User: How can a small helical binder grip a surface where exposed nonpolar side chains lie among charged ones? It has to cover the greasy parts without stranding a charge away from water. The target is a DUF86 domain-containing protein from Campylobacterales.

Target sequence: MSDLRDAERVQTIIEKINLILEIVDESDGIVAALSDTKLKRPAILMHLVAMAEQFEKLKNDAAFTILTHFDREDLKGSYDIRNFIAHDYEGINLPIIEMVIREKLPHIRLCAIEALKVTENQPAI

Starting minibinder, 63 residues: MSEDQNQFVFELFLSYARGQVEKSKETGEDLIPEAKRTRDMFLAKYGDGLSDEQREEILAVFN

The two are predicted to dock like this:
Amino acid sequence: MSDLRDAERVQTIIEKINLILEIVDESDGIVAALSDTKLKRPAILMHLVAMAEQFEKLKNDAAFTILTHFDREDLKGSYDIRNFIAHDYEGINLPIIEMVIREKLPHIRLCAIEALKVTENQPAI
Amino acid sequence: MSEDQNQFVFELFLSYARGQVEKSKETGEDLIPEAKRTRDMFLAKYGDGLSDEQREEILAVFN
């Protein structure tokens, strides 16, 4: 059982979400952050990709005790995040990225925090 | 994944990394450790789908 490595992956998920939310807080909202094609947009997109990698690693390690803390639809979206970001002939799917930041990331962050607490508490009270 | 999708994520990473290098130089903020961790994640997932030249360009961005 690789609890320490899985906990590091959950911590990374939280850190990447925090980085995205900080970029948005430094901006006049999500649309403004995503309009900065040279700094903020690339950073947001790369943080989303990094977060999705951690979910994929948790899945590949069969970390189901951790993964059951997350909504099934959010897990499916995280496994497909590259398809959500890159879409069609026209490139980046900004409306989907905005929806993910606005509607999904705050909840995913709370789920990750709860999952981390369980991994820290299971071997002791 | 298609070669076009691999080219997209490659260009995304370079745009990200160059932005972090430039912001670090302009502000004095030390953004490079986080960017290097992101590079390592990116190469672990996408590196096998990239050419040797693309991988070398990614490794060189922080030099």
């Amino acid at each position: 059982m690789s609890d320490l490595r899985d906990a590091e992956r959950v911590q990374t998920i939280i850190e990447k979400i925090n980085l995205i939310l900080e970029i948005v807080d430094e901006s006049d909202g999500i649309v403004a952050a995503l309009s900065d094609t040279k700094l903020k947009r690339p950073a947001i997109l790369m943080h989303l990709v990094a977060m999705a990698e951690q979910f994929e690693k948790l899945k590949n390690d069969a970390a189901f005790t951790i993964l059951t803390h997350f909504d099934r639809e959010d897990l499916k979206g995280s496994y497909d995040i590259r398809n959500f970001i890159a879409h069609d002939y026209e490139g980046i799917n900004l409306p989907i990225i905005e929806m993910v930041i606005r509607e999904k990331l705050p909840h995913i962050r709370l789920c990750a925090i709860e999952a981390l607490k369980v991994t820290e508490n299971q071997p002791a009270i | 994944m298609s070669e076009d999708q691999n080219q997209f994520v490659f260009e995304l990473f370079l745009s990200y990394a160059r932005g972090q290098v430039e912001k670090s130089k302009e502000t004095g903020e030390d953004l490079i450790p986080e960017a290097k961790r992101t590079r390592d994640m990116f190469l672990a997932k996408y590196g096998d789908g990239l050419s040797d030249e693309q991988r070398e360009e990614i490794l060189a961005v922080f030099n």

Reply: The binder lays its first helix across target Pro42, Leu45 and Met46, while its second reaches charged target residues such as Lys16 and Glu56. All structures and binding effects here are computed, not measured. Each round mutates the baseline, the best binder so far.

User: What do Phe8Lys, Leu12Phe, Phe13Tyr and Glu34Asn do together?

Reply: Binder Phe8 touches target Ile85, Ala86 and Ile92; Leu12 and Phe13 share target Met46; and Glu34 pairs with target Lys16. The variant is predicted to bind more weakly. No reliable pose emerges. Putting charge into a nonpolar patch and removing a salt bridge could both contribute.

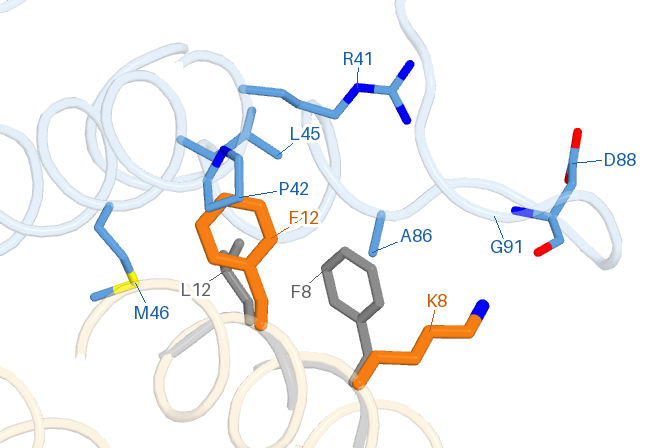
Leu12Phe and Phe8Lys overlaid on the baseline pose near target Met46 and Ala86, with old side chains gray, new ones orange and target residues blue. Here and below, any dashes link polar atoms that lie close in one sampled model; the text counts only contacts that most of the models share.

User: What about Phe8Ser with Leu12Phe?

Reply: Phe8 lies against target Ile85, and Leu12 against target Pro42, Leu45 and Met46. Predicted binding is weaker, and the placement is uncertain. Serine may cover too little, or phenylalanine may crowd its neighbors.

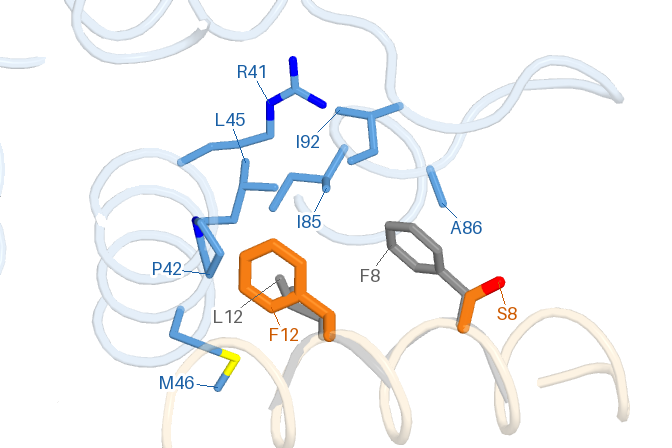
Leu12Phe and Phe8Ser overlaid near target Leu45, Met46 and Ile85.

User: And Leu12Val with Lys23Glu?

Reply: Leu12 occupies that same nonpolar patch, while Lys23, further along the first helix, touches target Leu39. This pair is predicted to bind more weakly, without a settled pose. Valine's shorter reach or the charge reversal could be responsible.

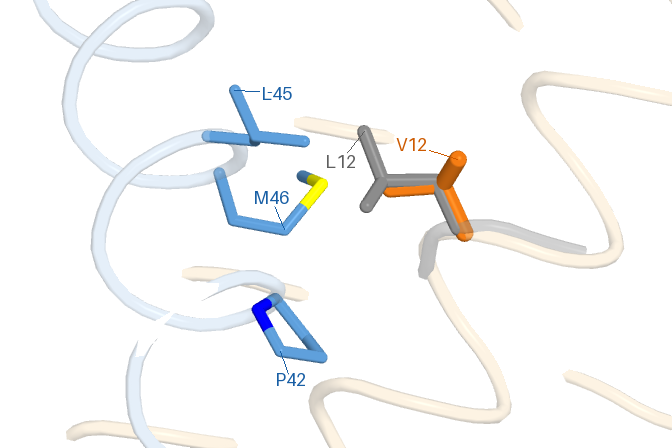
Leu12Val overlaid near target Pro42, Leu45 and Met46.

User: How does Ser15Pro fare?

Reply: Ser15, in the first helix, rests on target Pro42. Predicted binding is about the same, so the baseline stays. Proline keeps that contact despite its tendency to strain helices, while binder Tyr46 loses touch with target Val49.

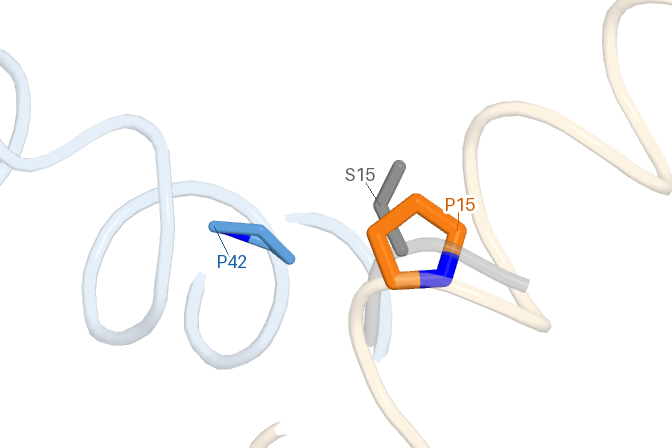
Ser15Pro beside target Pro42.

User: What happens with Val9Glu?

Reply: Val9, also in the first helix, has no consistent target partner. The mutant is predicted to bind more weakly. It has no dependable pose, and the contacts do not explain the loss.

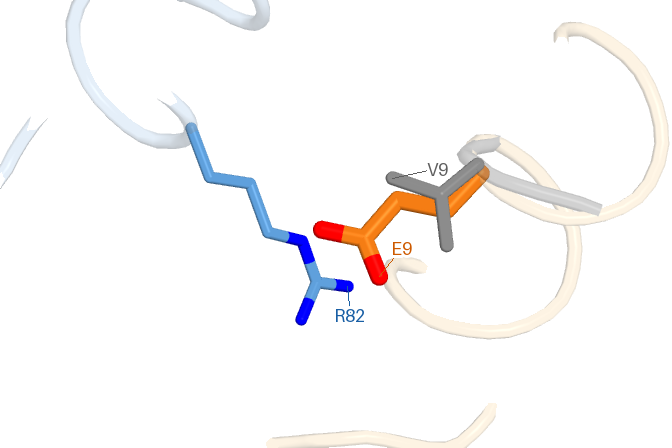
Val9Glu overlaid near target Arg82.

User: And Lys45Ile?

Reply: Lys45, in the second helix, lies against target Glu53 and forms a salt bridge with target Glu56. This variant is predicted to bind much more tightly and becomes the baseline. Ile45 touches target Glu53 and Arg82, and binder Gln5 gains a hydrogen bond to target His87, although contacts with target Lys16, Leu19 and Val49 are lost elsewhere. In this setting, a neutral side chain may fit well against the carbon stems of those charged neighbors.

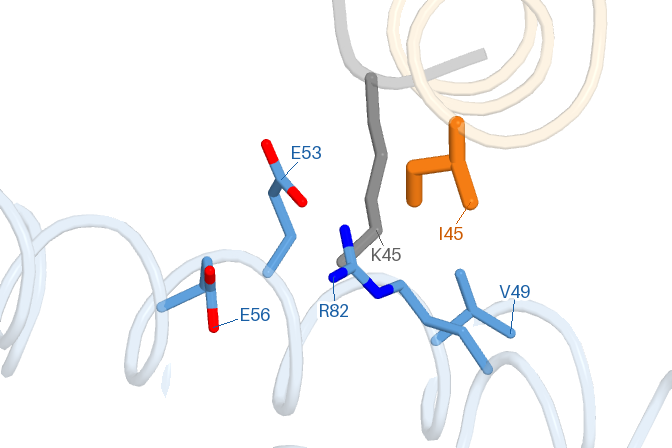
Lys45Ile among target Glu53, Glu56 and Arg82.

User: What comes of Asp4Tyr with Tyr16Val?

Reply: Asp4 grazes target Tyr89, and Tyr16 spans target Pro42, Ala43 and Met46. Much weaker binding is predicted, with no clear placement. Valine probably cannot cover what the ring does, though this round does not separate the mutations.

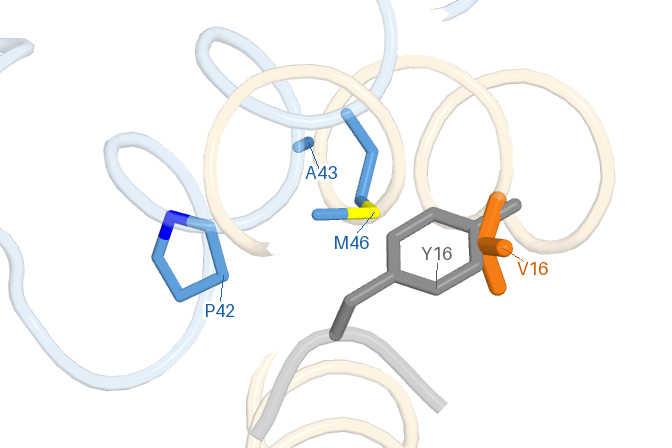
Tyr16Val overlaid near target Pro42, Ala43 and Met46.

User: And Tyr16Leu with Thr38Met?

Reply: Tyr16 and Thr38 meet target Met46 from different binder helices. The pair is predicted to bind much more weakly and yields no trustworthy pose. Leucine may be a poor substitute for a flat ring, or methionine may overfill the space.

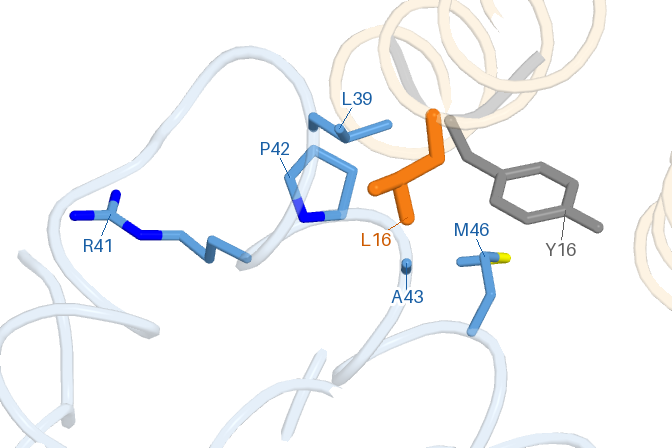
Tyr16Leu overlaid near target Pro42, Ala43 and Met46.

User: What does Tyr46Met do?

Reply: Tyr46, in the second helix, leans on target Arg82 and hydrogen bonds to its backbone. Modelled binding is much weaker, and the pose is uncertain. Methionine has neither the ring nor the hydroxyl, which likely accounts for the loss.

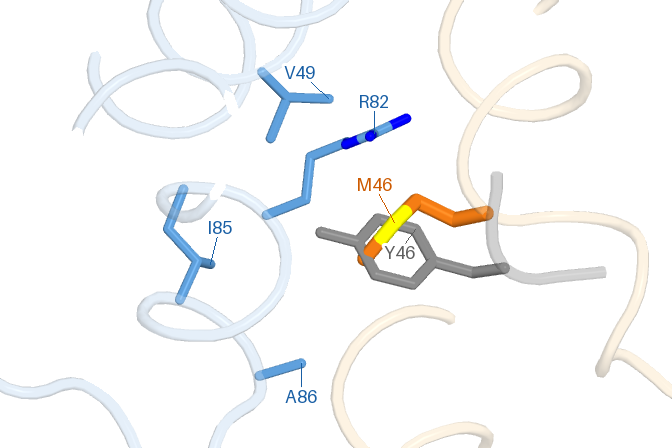
Tyr46Met near target Val49, Arg82 and Ile85.

User: How about Gln5Glu with Phe8Tyr?

Reply: Gln5 hydrogen bonds to target His87, while Phe8 now touches target Ile85, Asp88 and Tyr89. The variant is predicted to bind much more weakly, with its position unresolved. A new charge or an added hydroxyl may be hard to accommodate beside this acidic target loop.

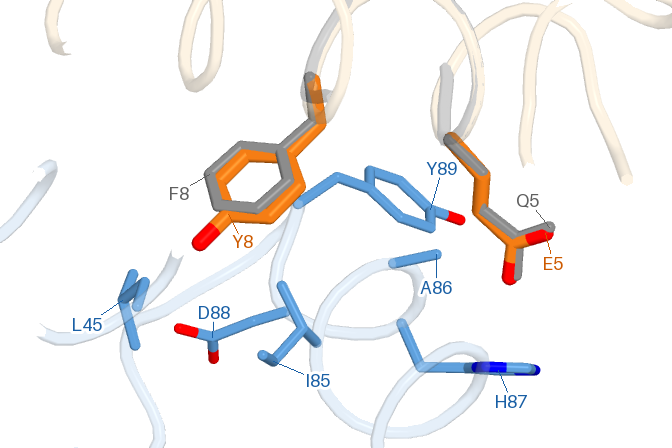
Phe8Tyr and Gln5Glu overlaid near target His87, Asp88 and Tyr89.

User: What if Asp4Glu, Gln5Arg, Phe8His and Tyr16Trp come together?

Reply: Asp4, Gln5 and Phe8 face the target stretch from Ile85 to Tyr89, and Tyr16 covers target Pro42, Ala43 and Met46. Binding is expected to be much weaker. No convincing pose forms. Tryptophan's bulk is one possible cause, but no mutation can be singled out.

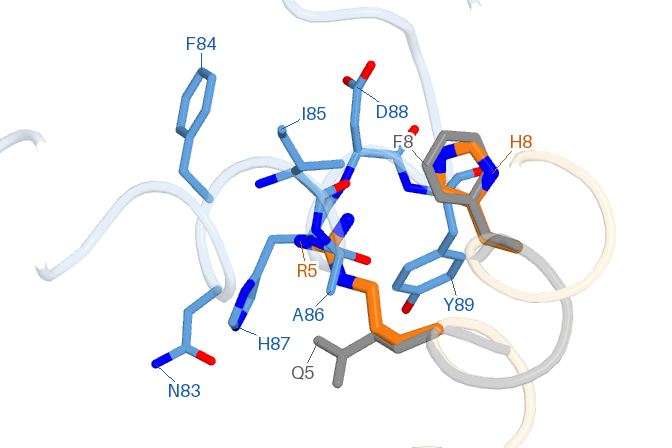
Phe8His and Gln5Arg overlaid near target Ile85, His87 and Tyr89.

User: And Asp4Arg with Phe42Met?

Reply: Asp4 only brushes target Tyr89, and Phe42, in the second helix, touches target Met46. This design is predicted to bind more tightly, so both mutations join Ile45 in the baseline. Arg4 hydrogen bonds to the backbone of target His87, and Met42 keeps the contact with target Met46. Binder Lys23 gains a salt bridge to target Glu26, while binder Gln5 loses its hydrogen bond. Arginine's reach or methionine's flexibility may help.

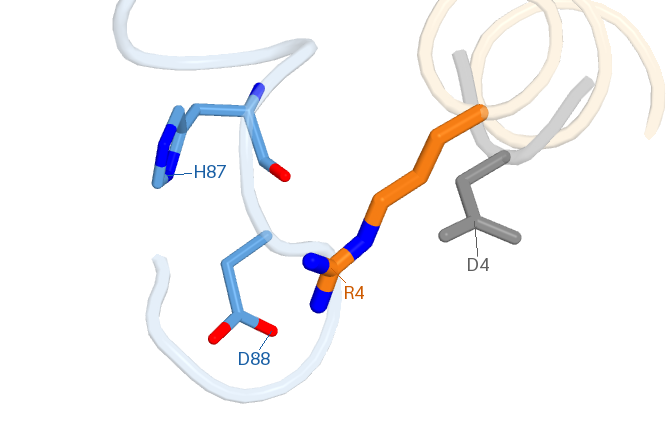
Asp4Arg near target His87 and Asp88, with the old binder laid onto the new pose.

User: What does Ser15Tyr do?

Reply: Ser15 still rests on target Pro42. The mutant is predicted to bind much more weakly. Tyr15 keeps that contact, but binder Glu29 now sits near target Glu26. The large ring may shift the binder and bring these acids together.

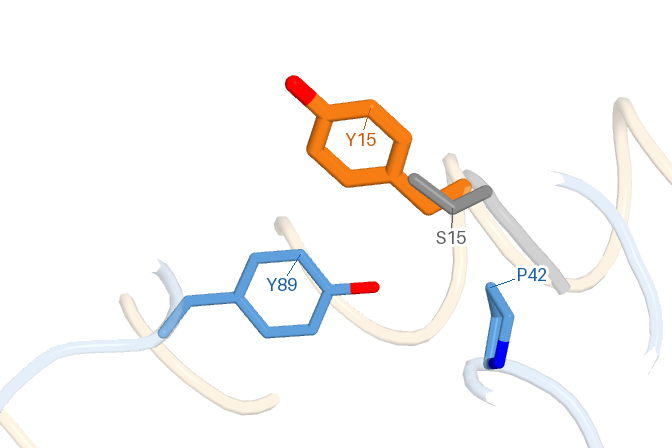
Ser15Tyr beside target Pro42 and Tyr89.

User: And Phe8His alone?

Reply: In this baseline, Phe8 touches target Ile85, Ala86 and Tyr89. Predicted binding is much weaker. His8 hydrogen bonds to the backbone of target Ala86 and His87 but loses contact with Ile85 and Tyr89. Here the polar bonds seem not to repay the lost packing.

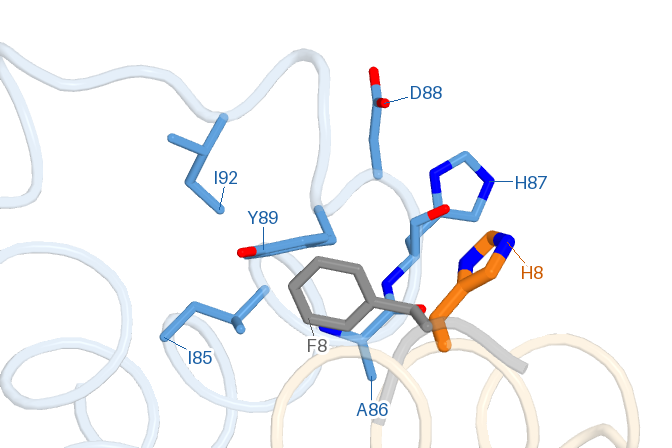
Phe8His among target Ile85, Ala86, His87 and Tyr89.

User: What about Phe8His with Ser15Asp?

Reply: Phe8 has those same partners, and Ser15 meets target Pro42. The pair is predicted to bind much more weakly, with no reliable pose. Both mutations raise polarity against nonpolar surface, perhaps without compensation in this sequence.

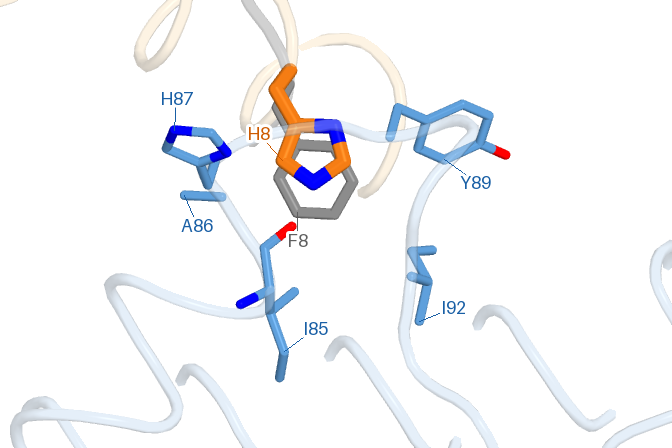
Phe8His overlaid near target Ile85, Ala86 and Tyr89.

User: And Ser15Asp alone?

Reply: Ser15 offers target Pro42 a small, neutral side chain. Much weaker binding is predicted for the mutant, whose placement is unclear. In this background, aspartate may give up water without finding a partner.

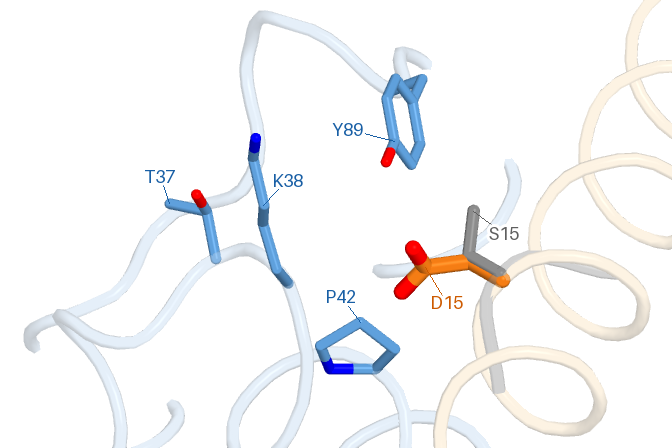
Ser15Asp overlaid near target Lys38, Pro42 and Tyr89.

User: What do Arg4Asp, Phe8His, Ser15Asp and Ile45Lys do together?

Reply: Arg4 bonds to the backbone of target His87, and Phe8 touches target Ile85, Ala86 and Tyr89. Ser15 meets target Pro42, while Ile45 lies against target Glu53 and Lys57. The combination is predicted to bind more tightly and becomes the baseline.

His8 touches target Ala86, His87 and Tyr89 and bonds to the His87 backbone. Asp15 hydrogen bonds to target Tyr89, which binder Leu12 now touches too. Lys45 regains its salt bridge with target Glu56, and Asp4 just grazes target Ala86. Some like charges are neighbors, with binder Asp15 near target Glu90 and binder Lys45 near target Arg82.

The same His8 and Asp15 fare poorly alongside Arg4 and Ile45, so restoring Asp4, Lys45 or both changes their effect, possibly by letting the first helix settle against target Tyr89.

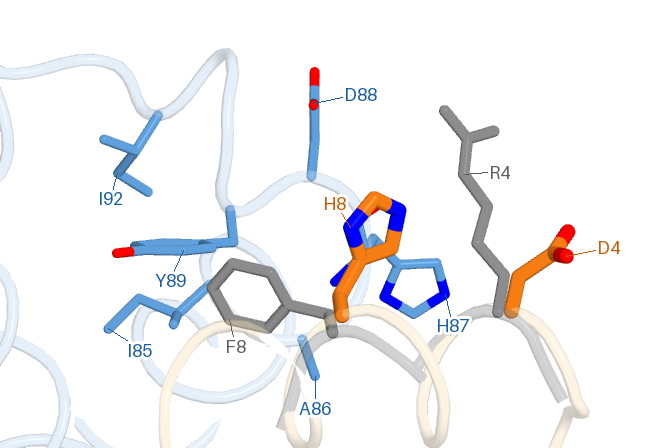
Phe8His and Arg4Asp near target Ala86, His87 and Tyr89.

User: How about Val9Leu, Glu11Arg, Leu12Phe and Glu34Pro?

Reply: Val9 touches target Ala86, and Glu11 lies near target Glu90. Leu12 contacts target Pro42, Leu45, Met46 and Tyr89, and Glu34 pairs with target Lys16. This variant is predicted to bind much more weakly and has no settled pose. Crowding by larger side chains, or a proline that removes a salt bridge and strains the second helix, may outweigh any relief of charge repulsion.

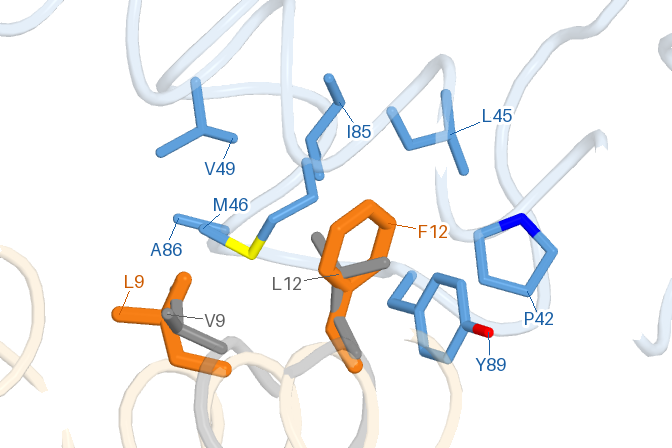
Leu12Phe and Val9Leu overlaid near target Leu45, Met46 and Ala86.

User: Which design comes out best?

Reply: The one that differs from the start by Phe8His, Ser15Asp and Phe42Met. It is predicted to bind much more tightly than the start, with a confidently modelled interface.

Its sequence: MSEDQNQHVFELFLDYARGQVEKSKETGEDLIPEAKRTRDMMLAKYGDGLSDEQREEILAVFN

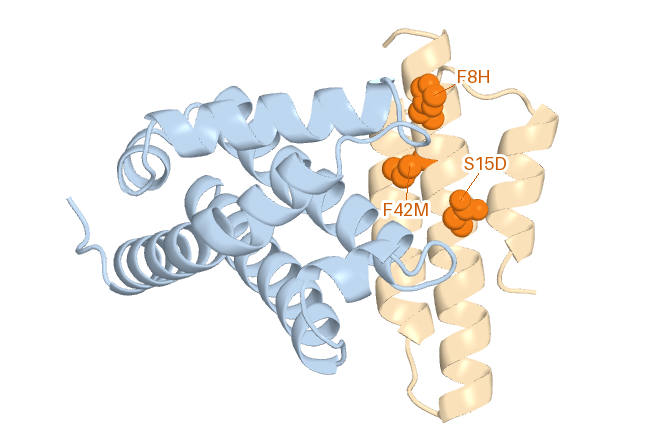
The whole final complex, with the target pale blue, the binder pale orange and side chains that differ from the start as orange spheres.

User: So what does this target want from a binder?

Reply: The predictions favor a nonpolar center, with binder Leu12 and the rings of Phe13 and Tyr16 covering the patch around target Pro42 and Met46. Beside it, they favor hydrogen bonds from binder Gln5 and His8 to target His87, and from binder Asp15 to target Tyr89. At the rim, binder Lys23, Glu34 and Lys45 complement target Glu26, Lys16 and Glu56, respectively.

These preferences depend on each other. His8 and Asp15 are favored together with Asp4 and Lys45, whereas a binder carrying Arg4 and Ile45 does better with Phe8 and Ser15.

Single mutations argue against glutamate at binder position 9, tyrosine at 15 and methionine at 46. Replacing binder Leu12 or Tyr16 also looks unfavorable, although that evidence comes only from combined mutations.